Sequence changes in a minibinder against a VRR-NUC domain protein

The target was a bacterial VRR-NUC domain-containing protein, possibly one domain of a larger chain. Its site comprised an arginine-rich N-terminal strand, a neighbouring strand segment, and a hydrophobic helix with the loop beyond it.

Target sequence: MRRLRLKTARKQWWRKPLVQFGRHALPAELVVLAVELRSAESGVWLNSRGLASGVADLIPDKSTASGFRTQRIALPEFVASTLRLIYRASGLRRGCPDLVIWSEKAVRLVEVKCPHWDKPSPEQKRFMRFAAKTGVRTRVVEWEFQNGAS

The binder was a 63-residue minibinder built mostly of strands.

Starting sequence: EEEEEEVVNIIVEDDDEVEEMELVLRFTDDGLEIYNPDTNVRIRFSKDGTFTVRLRSELEEEQ

Backbone model:
């Protein structure tokens, strides 16, 4: 199990705590994405509802309180098709892991959880189970606030 | 808000191992970049929604 130790930021984005990253407050999912990506891979952070209504991503926007906003983005067709197959096979409309990572021919999924605030939902567990049946690797990466102290 | 690069160290725990990883953060006029020197992966989120990852080998070939 991989776990990151991150500092608490004073800001929140839609009831979600942000982590301190240098002088900035970022969603933990972006930090995990940066840690998880390997050479020859690409990846995005997805809204878990994105595939029911399209793909959404967070983009920087200094005009918002969080410094980010959501926008629909296009995934490579083989990635989008892979996710659609899992949704169809599972019968779900939500539950895709936070991170979708791909290389030239393979897709893998990473769920980001803070054990004290989050647990995988039944839908997320079902999605990951069906993803595995289709040959898509899944992984949970945990993060935790550093020391619990300052 | 800052356009300068900022180096941030992160503690990563893998069961029996504790590692420290260095990431480089940069806000640009067009977005946010996070660079991982260990993998040479650069993640970019632009204001227009374009997402870009550049590989180390691609960067070296461009030089």
């Amino acid at each position: 199990m991989r776990r990151l130790r991150l500092k608490t930021a004073r800001k929140q984005w839609w009831r979600k705590p942000l982590v301190q990253f240098g002088r900035h407050a970022l969603p933990a999912e972006l930090v995990v994405l940066a840690v998880e990506l390997r050479s020859a891979e690409s990846g995005v952070w997805l809204n878990s509802r994105g595939l029911a209504s399209g793909v959404a991503d967070l983009i920087p926007d200094k005009s918002t309180a969080s410094g980010f906003r959501t926008q629909r983005i296009a995934l490579p067709e083989f990635v989008a098709s892979t996710l659609r197959l899992i949704y169809r096979a599972s019968g779900l409309r939500r539950g895709c892991p936070d991170l979708v990572i791909w290389s030239e021919k393979a897709v893998r999924l990473v769920e980001v959880k803070c054990p004290h605030w989050d647990k995988p939902s039944p839908e997320q567990k079902r999605f990951m189970r069906f993803a595995a049946k289709t040959g898509v690797r899944t992984r949970v990466v945990e993060w935790e606030f550093q020391n619990g102290a300052s | 808000e800052e356009e300068e690069e900022e180096v941030v160290n992160i503690i990563v725990e893998d069961d029996d191992e504790v590692e420290e990883m260095e990431l480089v953060l940069r806000f640009t006029d067009d977005g946010l970049e996070i660079y991982n020197p260990d993998t040479n992966v650069r993640i970019r989120f632009s204001k227009d929604g374009t997402f870009t990852v550049r590989l180390r080998s691609e960067l070296e070939e461009e030089q």

All structures and outcomes here were computed predictions, not laboratory measurements. Each variant was made from the best design so far, the current lead, and compared with it. Mutated residues always belong to the binder.

The first variant was Val12Lys/Leu32Met/Gly49Met. Val12 lay against target Arg2 and Leu4, while Leu32 grazed target Leu26 and Gly49 brushed target Gln71 and Ile73. Our model estimated that binding hardly changed, so the lead stayed. In a shifted pose, Met32 settled on target Leu26 and Lys12 brought positive charge near target Arg2, effects that may have cancelled.

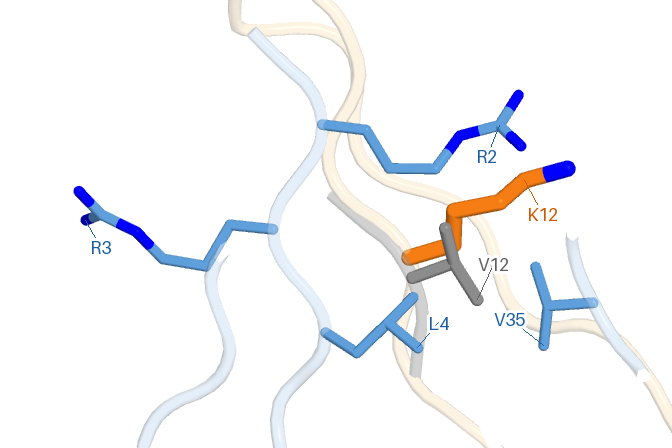
Val12Lys beside target Arg2 and Leu4, with the old side chain gray, the new one orange and target residues blue. Throughout, dashed lines are the polar contacts of just the one model drawn; only those that persist from model to model count as bonds in the text.

Val8Leu/Asp30Glu changed a first-strand valine resting on target Phe21 and a loop aspartate without a lasting contact. Predicted binding strength grew, and this variant became the lead. Leu8 reached target Val31 as well as Phe21. Its extra hydrophobic reach was the likely cause, although the mutations were not separated.

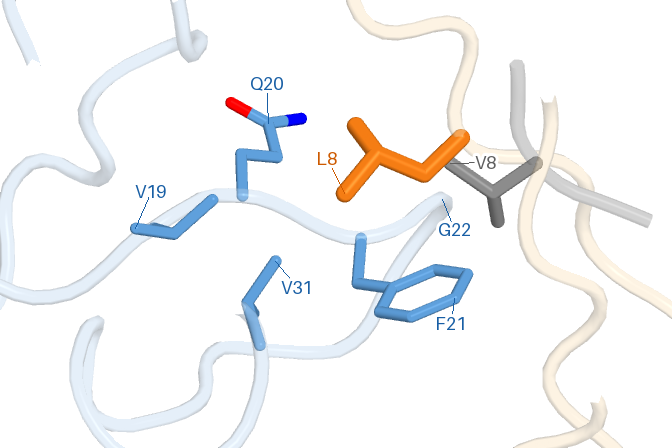
Val8Leu with target Val19, Phe21 and Val31.

Ile43Leu altered a fourth-strand residue seated against Leu33, Ala34 and Leu37 of the target helix. It showed no clear change in computed affinity and was set aside. Leucine kept the same partners, suggesting that either shape suited this patch.

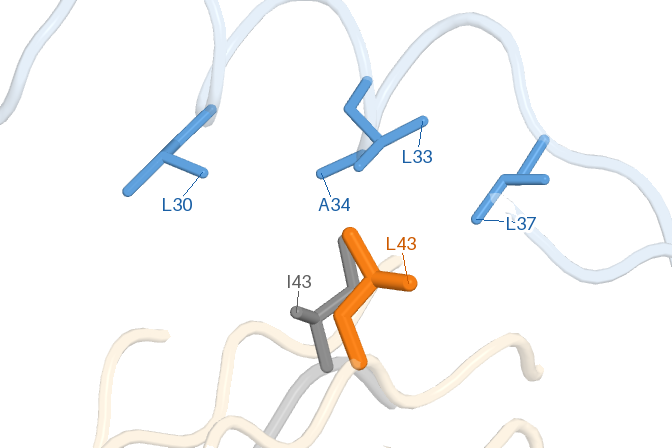
Ile43Leu with target Leu33, Ala34 and Leu37.

Glu13Thr replaced a first-strand residue that paired with the backbone of target Arg3 and formed a salt bridge to target Arg5. It was expected to leave the complex about as stable, and was not kept. The pose moved and the salt bridge disappeared, but the backbone hydrogen bond survived and probably mattered more.

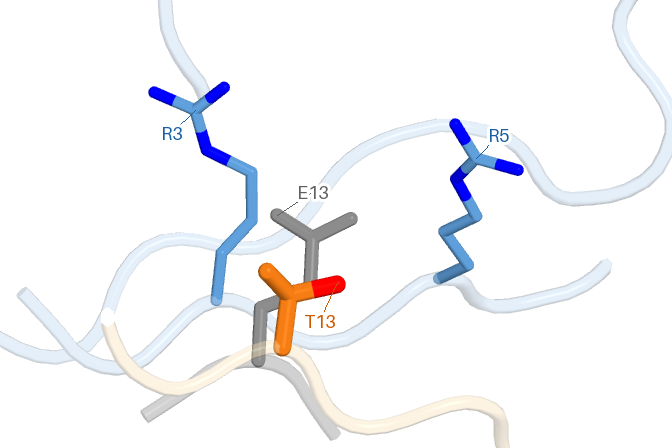
Glu13Thr with target Arg3 and Arg5.

In Glu6Gln/Asn36Leu, the glutamate had touched target Phe21 and Gly22 and paired with Arg23, while the third-strand asparagine had hydrogen-bonded to the backbone of target Ala34. The prediction flagged a possible affinity loss, and the lead stood. The variant could not be placed reliably. Leucine's side chain cannot make that hydrogen bond, but removing the charge at position 6 may also have contributed.

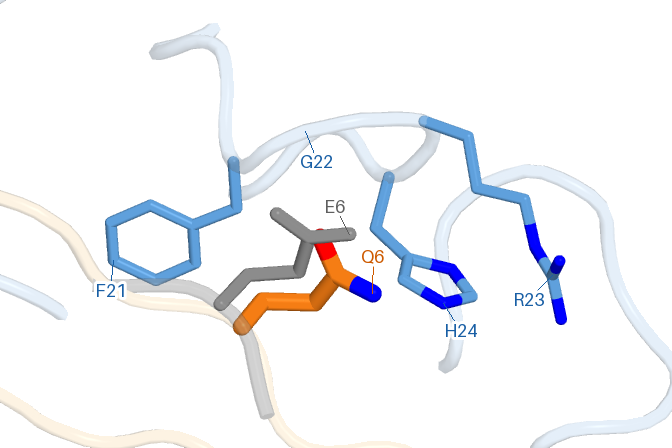
Glu6Gln with target Phe21, Gly22 and Arg23.

Phe45Tyr added a hydroxyl to a fourth-strand ring lying on target Leu30. The model estimated no real change in binding, so phenylalanine stayed. Tyrosine held target Leu30 and also reached Pro60, apparently to little benefit.

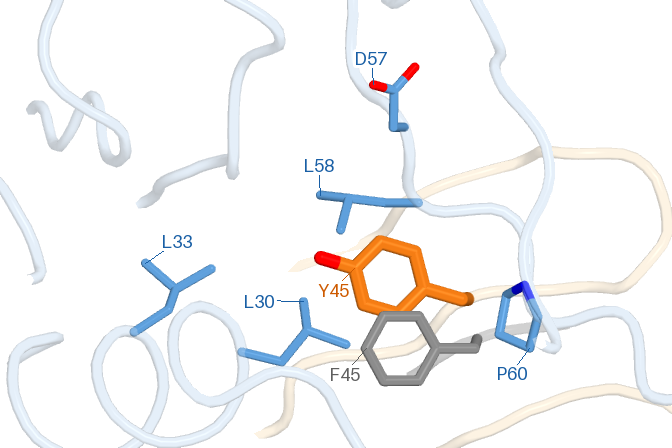
Phe45Tyr with target Leu30 and Pro60.

Glu13Asp/Phe27Val/Gly31Tyr shortened the acid paired with target Arg5 and changed second- and third-strand residues that had no stable target contact in the current lead. Modelled binding strength grew, and all three mutations were carried forward. Asp13 retained the salt bridge and backbone bond, Val27 met target His24, and Tyr31 found no steady partner. The smaller valine may have fitted better, but no mutation could be credited alone.

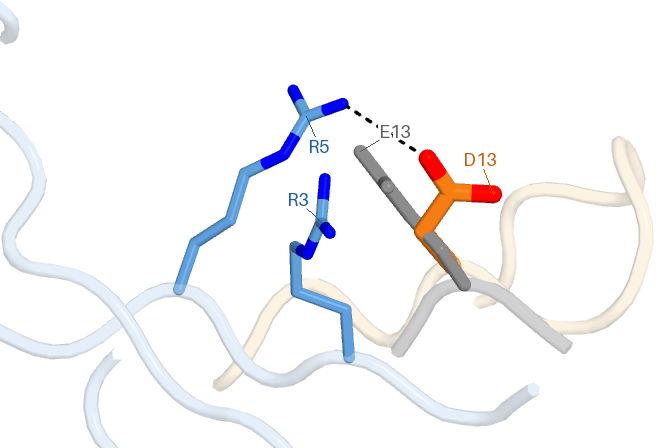
Glu13Asp with target Arg3 and Arg5.

Ile34His/Lys47Glu changed a third-strand isoleucine touching target Leu30 and Ala34, and a loop lysine whose backbone hydrogen-bonded to target Arg69. Assessed against the target, it showed a large loss in predicted affinity and was dropped. No dependable pose emerged. A polar histidine against the hydrophobic helix was a plausible cause, though the charge reversal could have shared the blame.

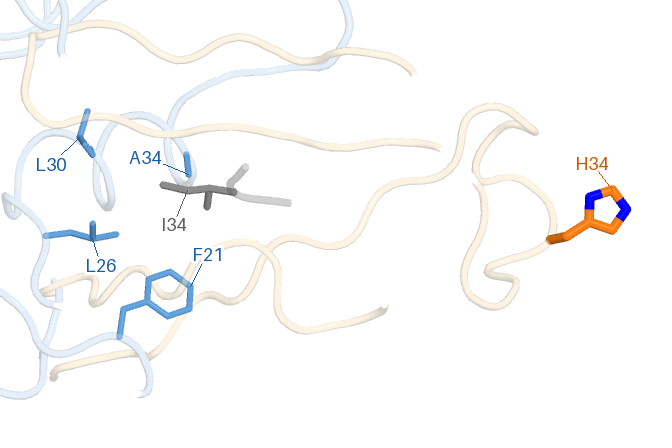
Ile34His, laid onto the earlier design's pose, with target Leu26, Leu30 and Ala34.

Ile10Thr altered a first-strand side chain lying against target Leu4 and Leu6. It was expected to weaken the complex, and isoleucine stayed. Threonine hydrogen-bonded to the backbone of target Arg5 but lost both leucines, suggesting that the polar bond did not repay the lost hydrophobic packing.

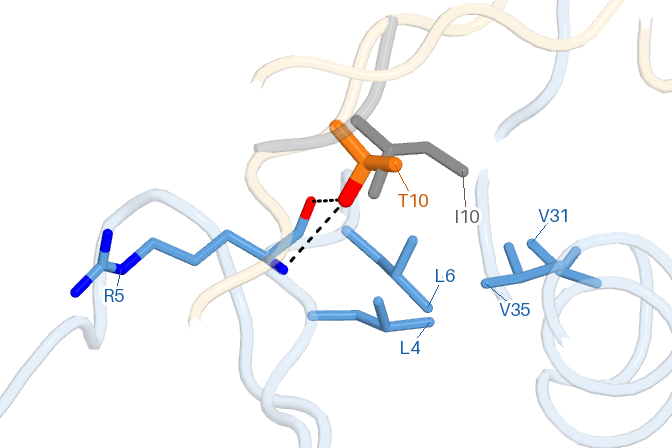
Ile10Thr with target Leu4, Arg5 and Leu6.

Glu6His replaced a glutamate that by then touched only target Gly22. The prediction pointed to a possible affinity gain, making this the current lead. His6 contacted target Phe21 as well as Gly22, and binder Glu4 gained a hydrogen bond to target His24. A ring probably suited the aromatic neighbour better than a carboxylate did.

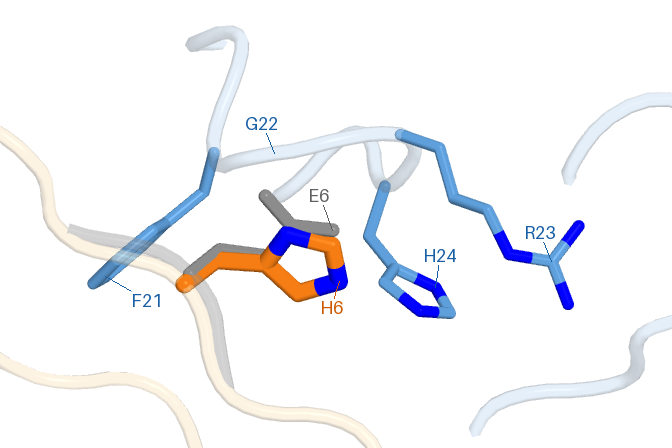
Glu6His with target Phe21, Gly22 and His24.

Leu8Tyr enlarged the residue spanning target Phe21 and Val31. Our model estimated that it sharply diminished binding, so leucine remained. Tyrosine touched target Lys7 and Phe21 but left Val31, perhaps because it was too bulky and polar for that space.

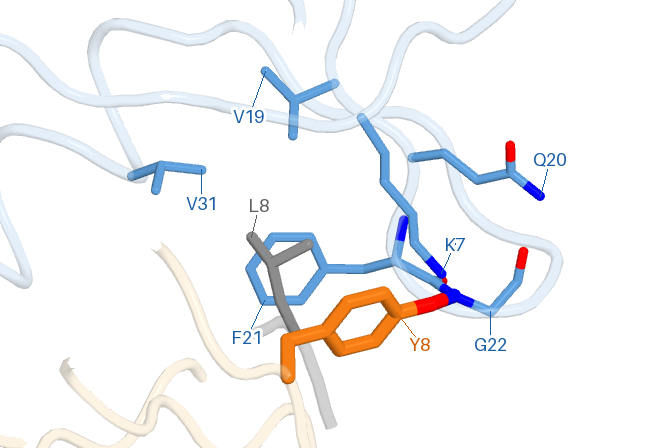
Leu8Tyr with target Lys7, Phe21 and Val31.

Leu23Phe/Glu61Pro changed a second-strand leucine contacting target Phe21 and Ala34, and a glutamate in the binder's helix with no regular target partner. Predicted binding strength shrank greatly, and the variant was discarded. With no trustworthy pose, crowding by phenylalanine and helix disruption by proline both remained possible explanations.

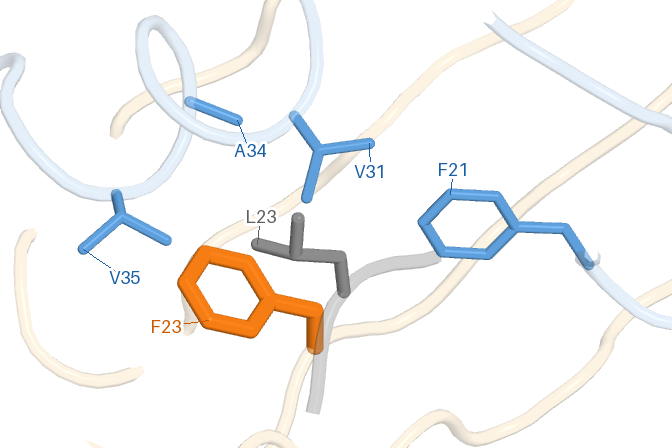
Leu23Phe with target Phe21, Val31 and Ala34.

In His6Val/Val41Glu, the histidine had touched target Phe21 and Gly22, and the fourth-strand valine target Leu37 and Arg38. This variant showed a loss in computed affinity and was not adopted. Val6 kept only target Phe21, while Glu41 met target Arg38 and Ser39. Both Glu41 and binder Ile43 lacked contact with target Leu37, so charge may have disturbed that hydrophobic patch, though losing the histidine could also have mattered.

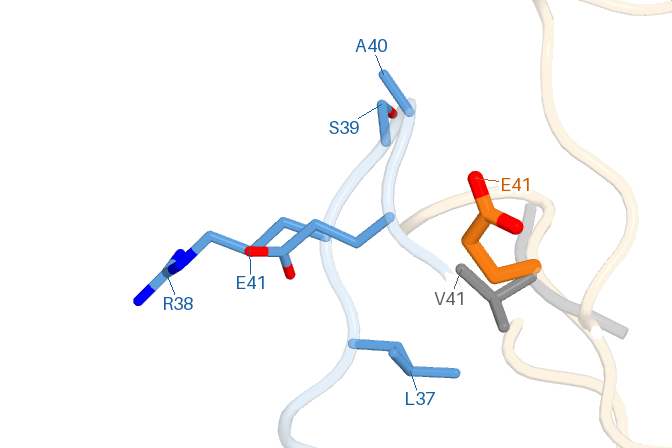
Val41Glu with target Leu37, Arg38 and Ser39.

Phe51Ile replaced a fifth-strand ring that only skimmed target Leu58 and Ile59. It was expected to leave the complex essentially unchanged, and the lead stayed. Isoleucine merely grazed target Leu58, consistent with a peripheral position.

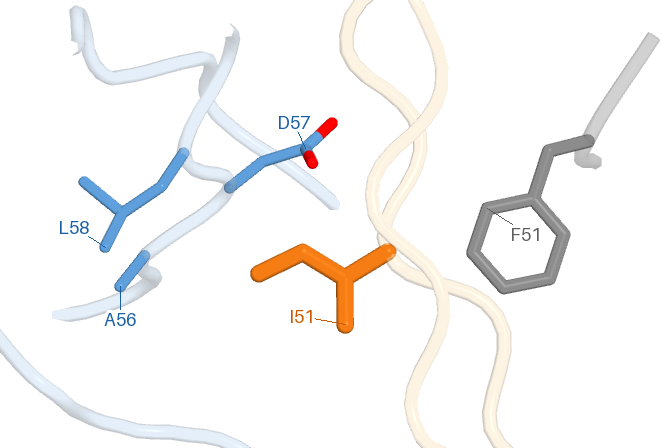
Phe51Ile, with the old binder laid onto the new pose, beside target Asp57 and Leu58.

Val41Leu/Arg42Val changed the valine against target Leu37 and Arg38, and its neighbour, which had no persistent target contact. The prediction flagged a possible affinity gain, and both mutations were kept. Leu41 rested on target Leu37, Val42 stayed off the interface, and binder Phe45 gained target Leu58. Better hydrophobic fit or valine's preference for strands could each have helped.

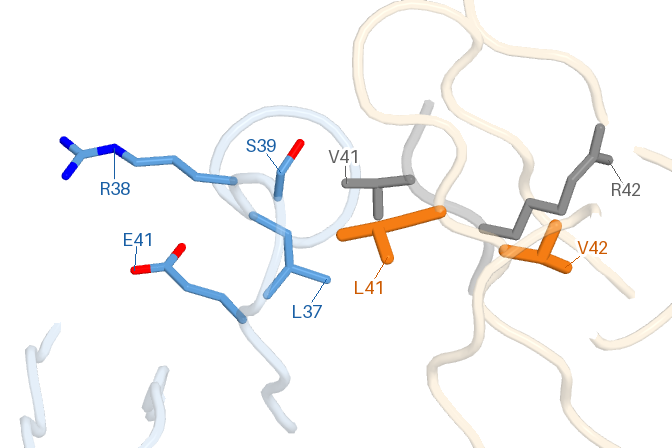
Val41Leu/Arg42Val with target Leu37, Arg38 and Ser39.

Leu25Ile altered a second-strand residue touching target Phe21 and His24. The model estimated that it boosted binding, and it became the lead. Ile25 kept only target Phe21, from which binder Leu8 and Leu23 withdrew. Meanwhile Leu8 reached target Val19, binder Asn9 paired with the backbone of target Lys7, and binder Ile11 touched that lysine. The benefit may therefore have been indirect, through longer strand pairing.

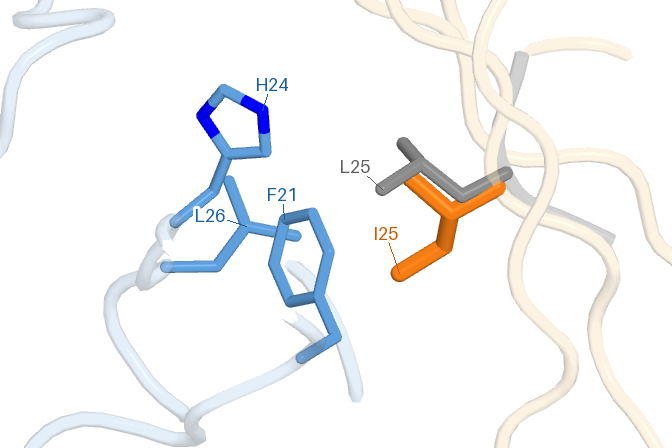
Leu25Ile with target Phe21, His24 and Leu26.

That variant was the best overall, carrying Glu6His/Val8Leu/Glu13Asp/Leu25Ile/Phe27Val/Asp30Glu/Gly31Tyr/Val41Leu/Arg42Val. It was predicted to bind far better than the start, with a confidently modelled interface.

Final sequence: EEEEEHVLNIIVDDDDEVEEMELVIRVTDEYLEIYNPDTNLVIRFSKDGTFTVRLRSELEEEQ

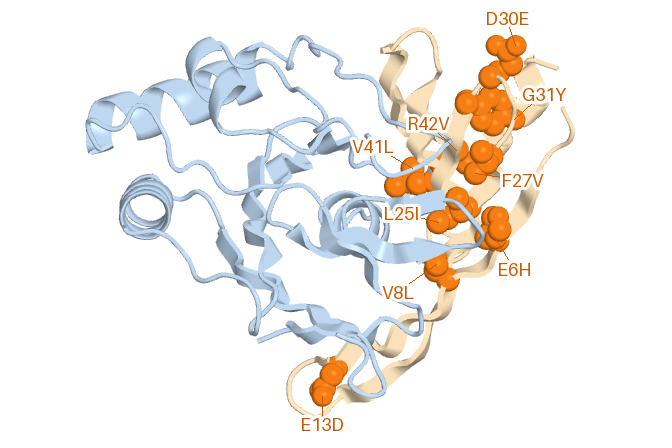
The final complex, with the target pale blue, the binder pale orange and side chains that differ from the start as orange spheres.

Against this target, the predictions favored a binder strand pairing through positions 9, 11 and 13 with the backbone of target Lys7, Arg5 and Arg3, with hydrophobic Ile10 covering target Leu4 and Leu6. Binder acids at 4, 13, 14 and 20 met basic target residues, though the salt bridge at 13 appeared dispensable. Around target Phe21, the preferred binder residues were histidine at 6, leucine at 8 and isoleucine at 25. The target helix was covered by aliphatic side chains at binder positions 23, 34, 41 and 43, with a hydrogen bond from Asn36. Positions 43, 45 and 51 tolerated the substitutions tried.

The predictions argued most directly against tyrosine at 8 and threonine at 10. Less certainly, because each came with another mutation, they disfavored an aromatic ring at 23, polar or charged residues at 34 and 41, and removal of Asn36.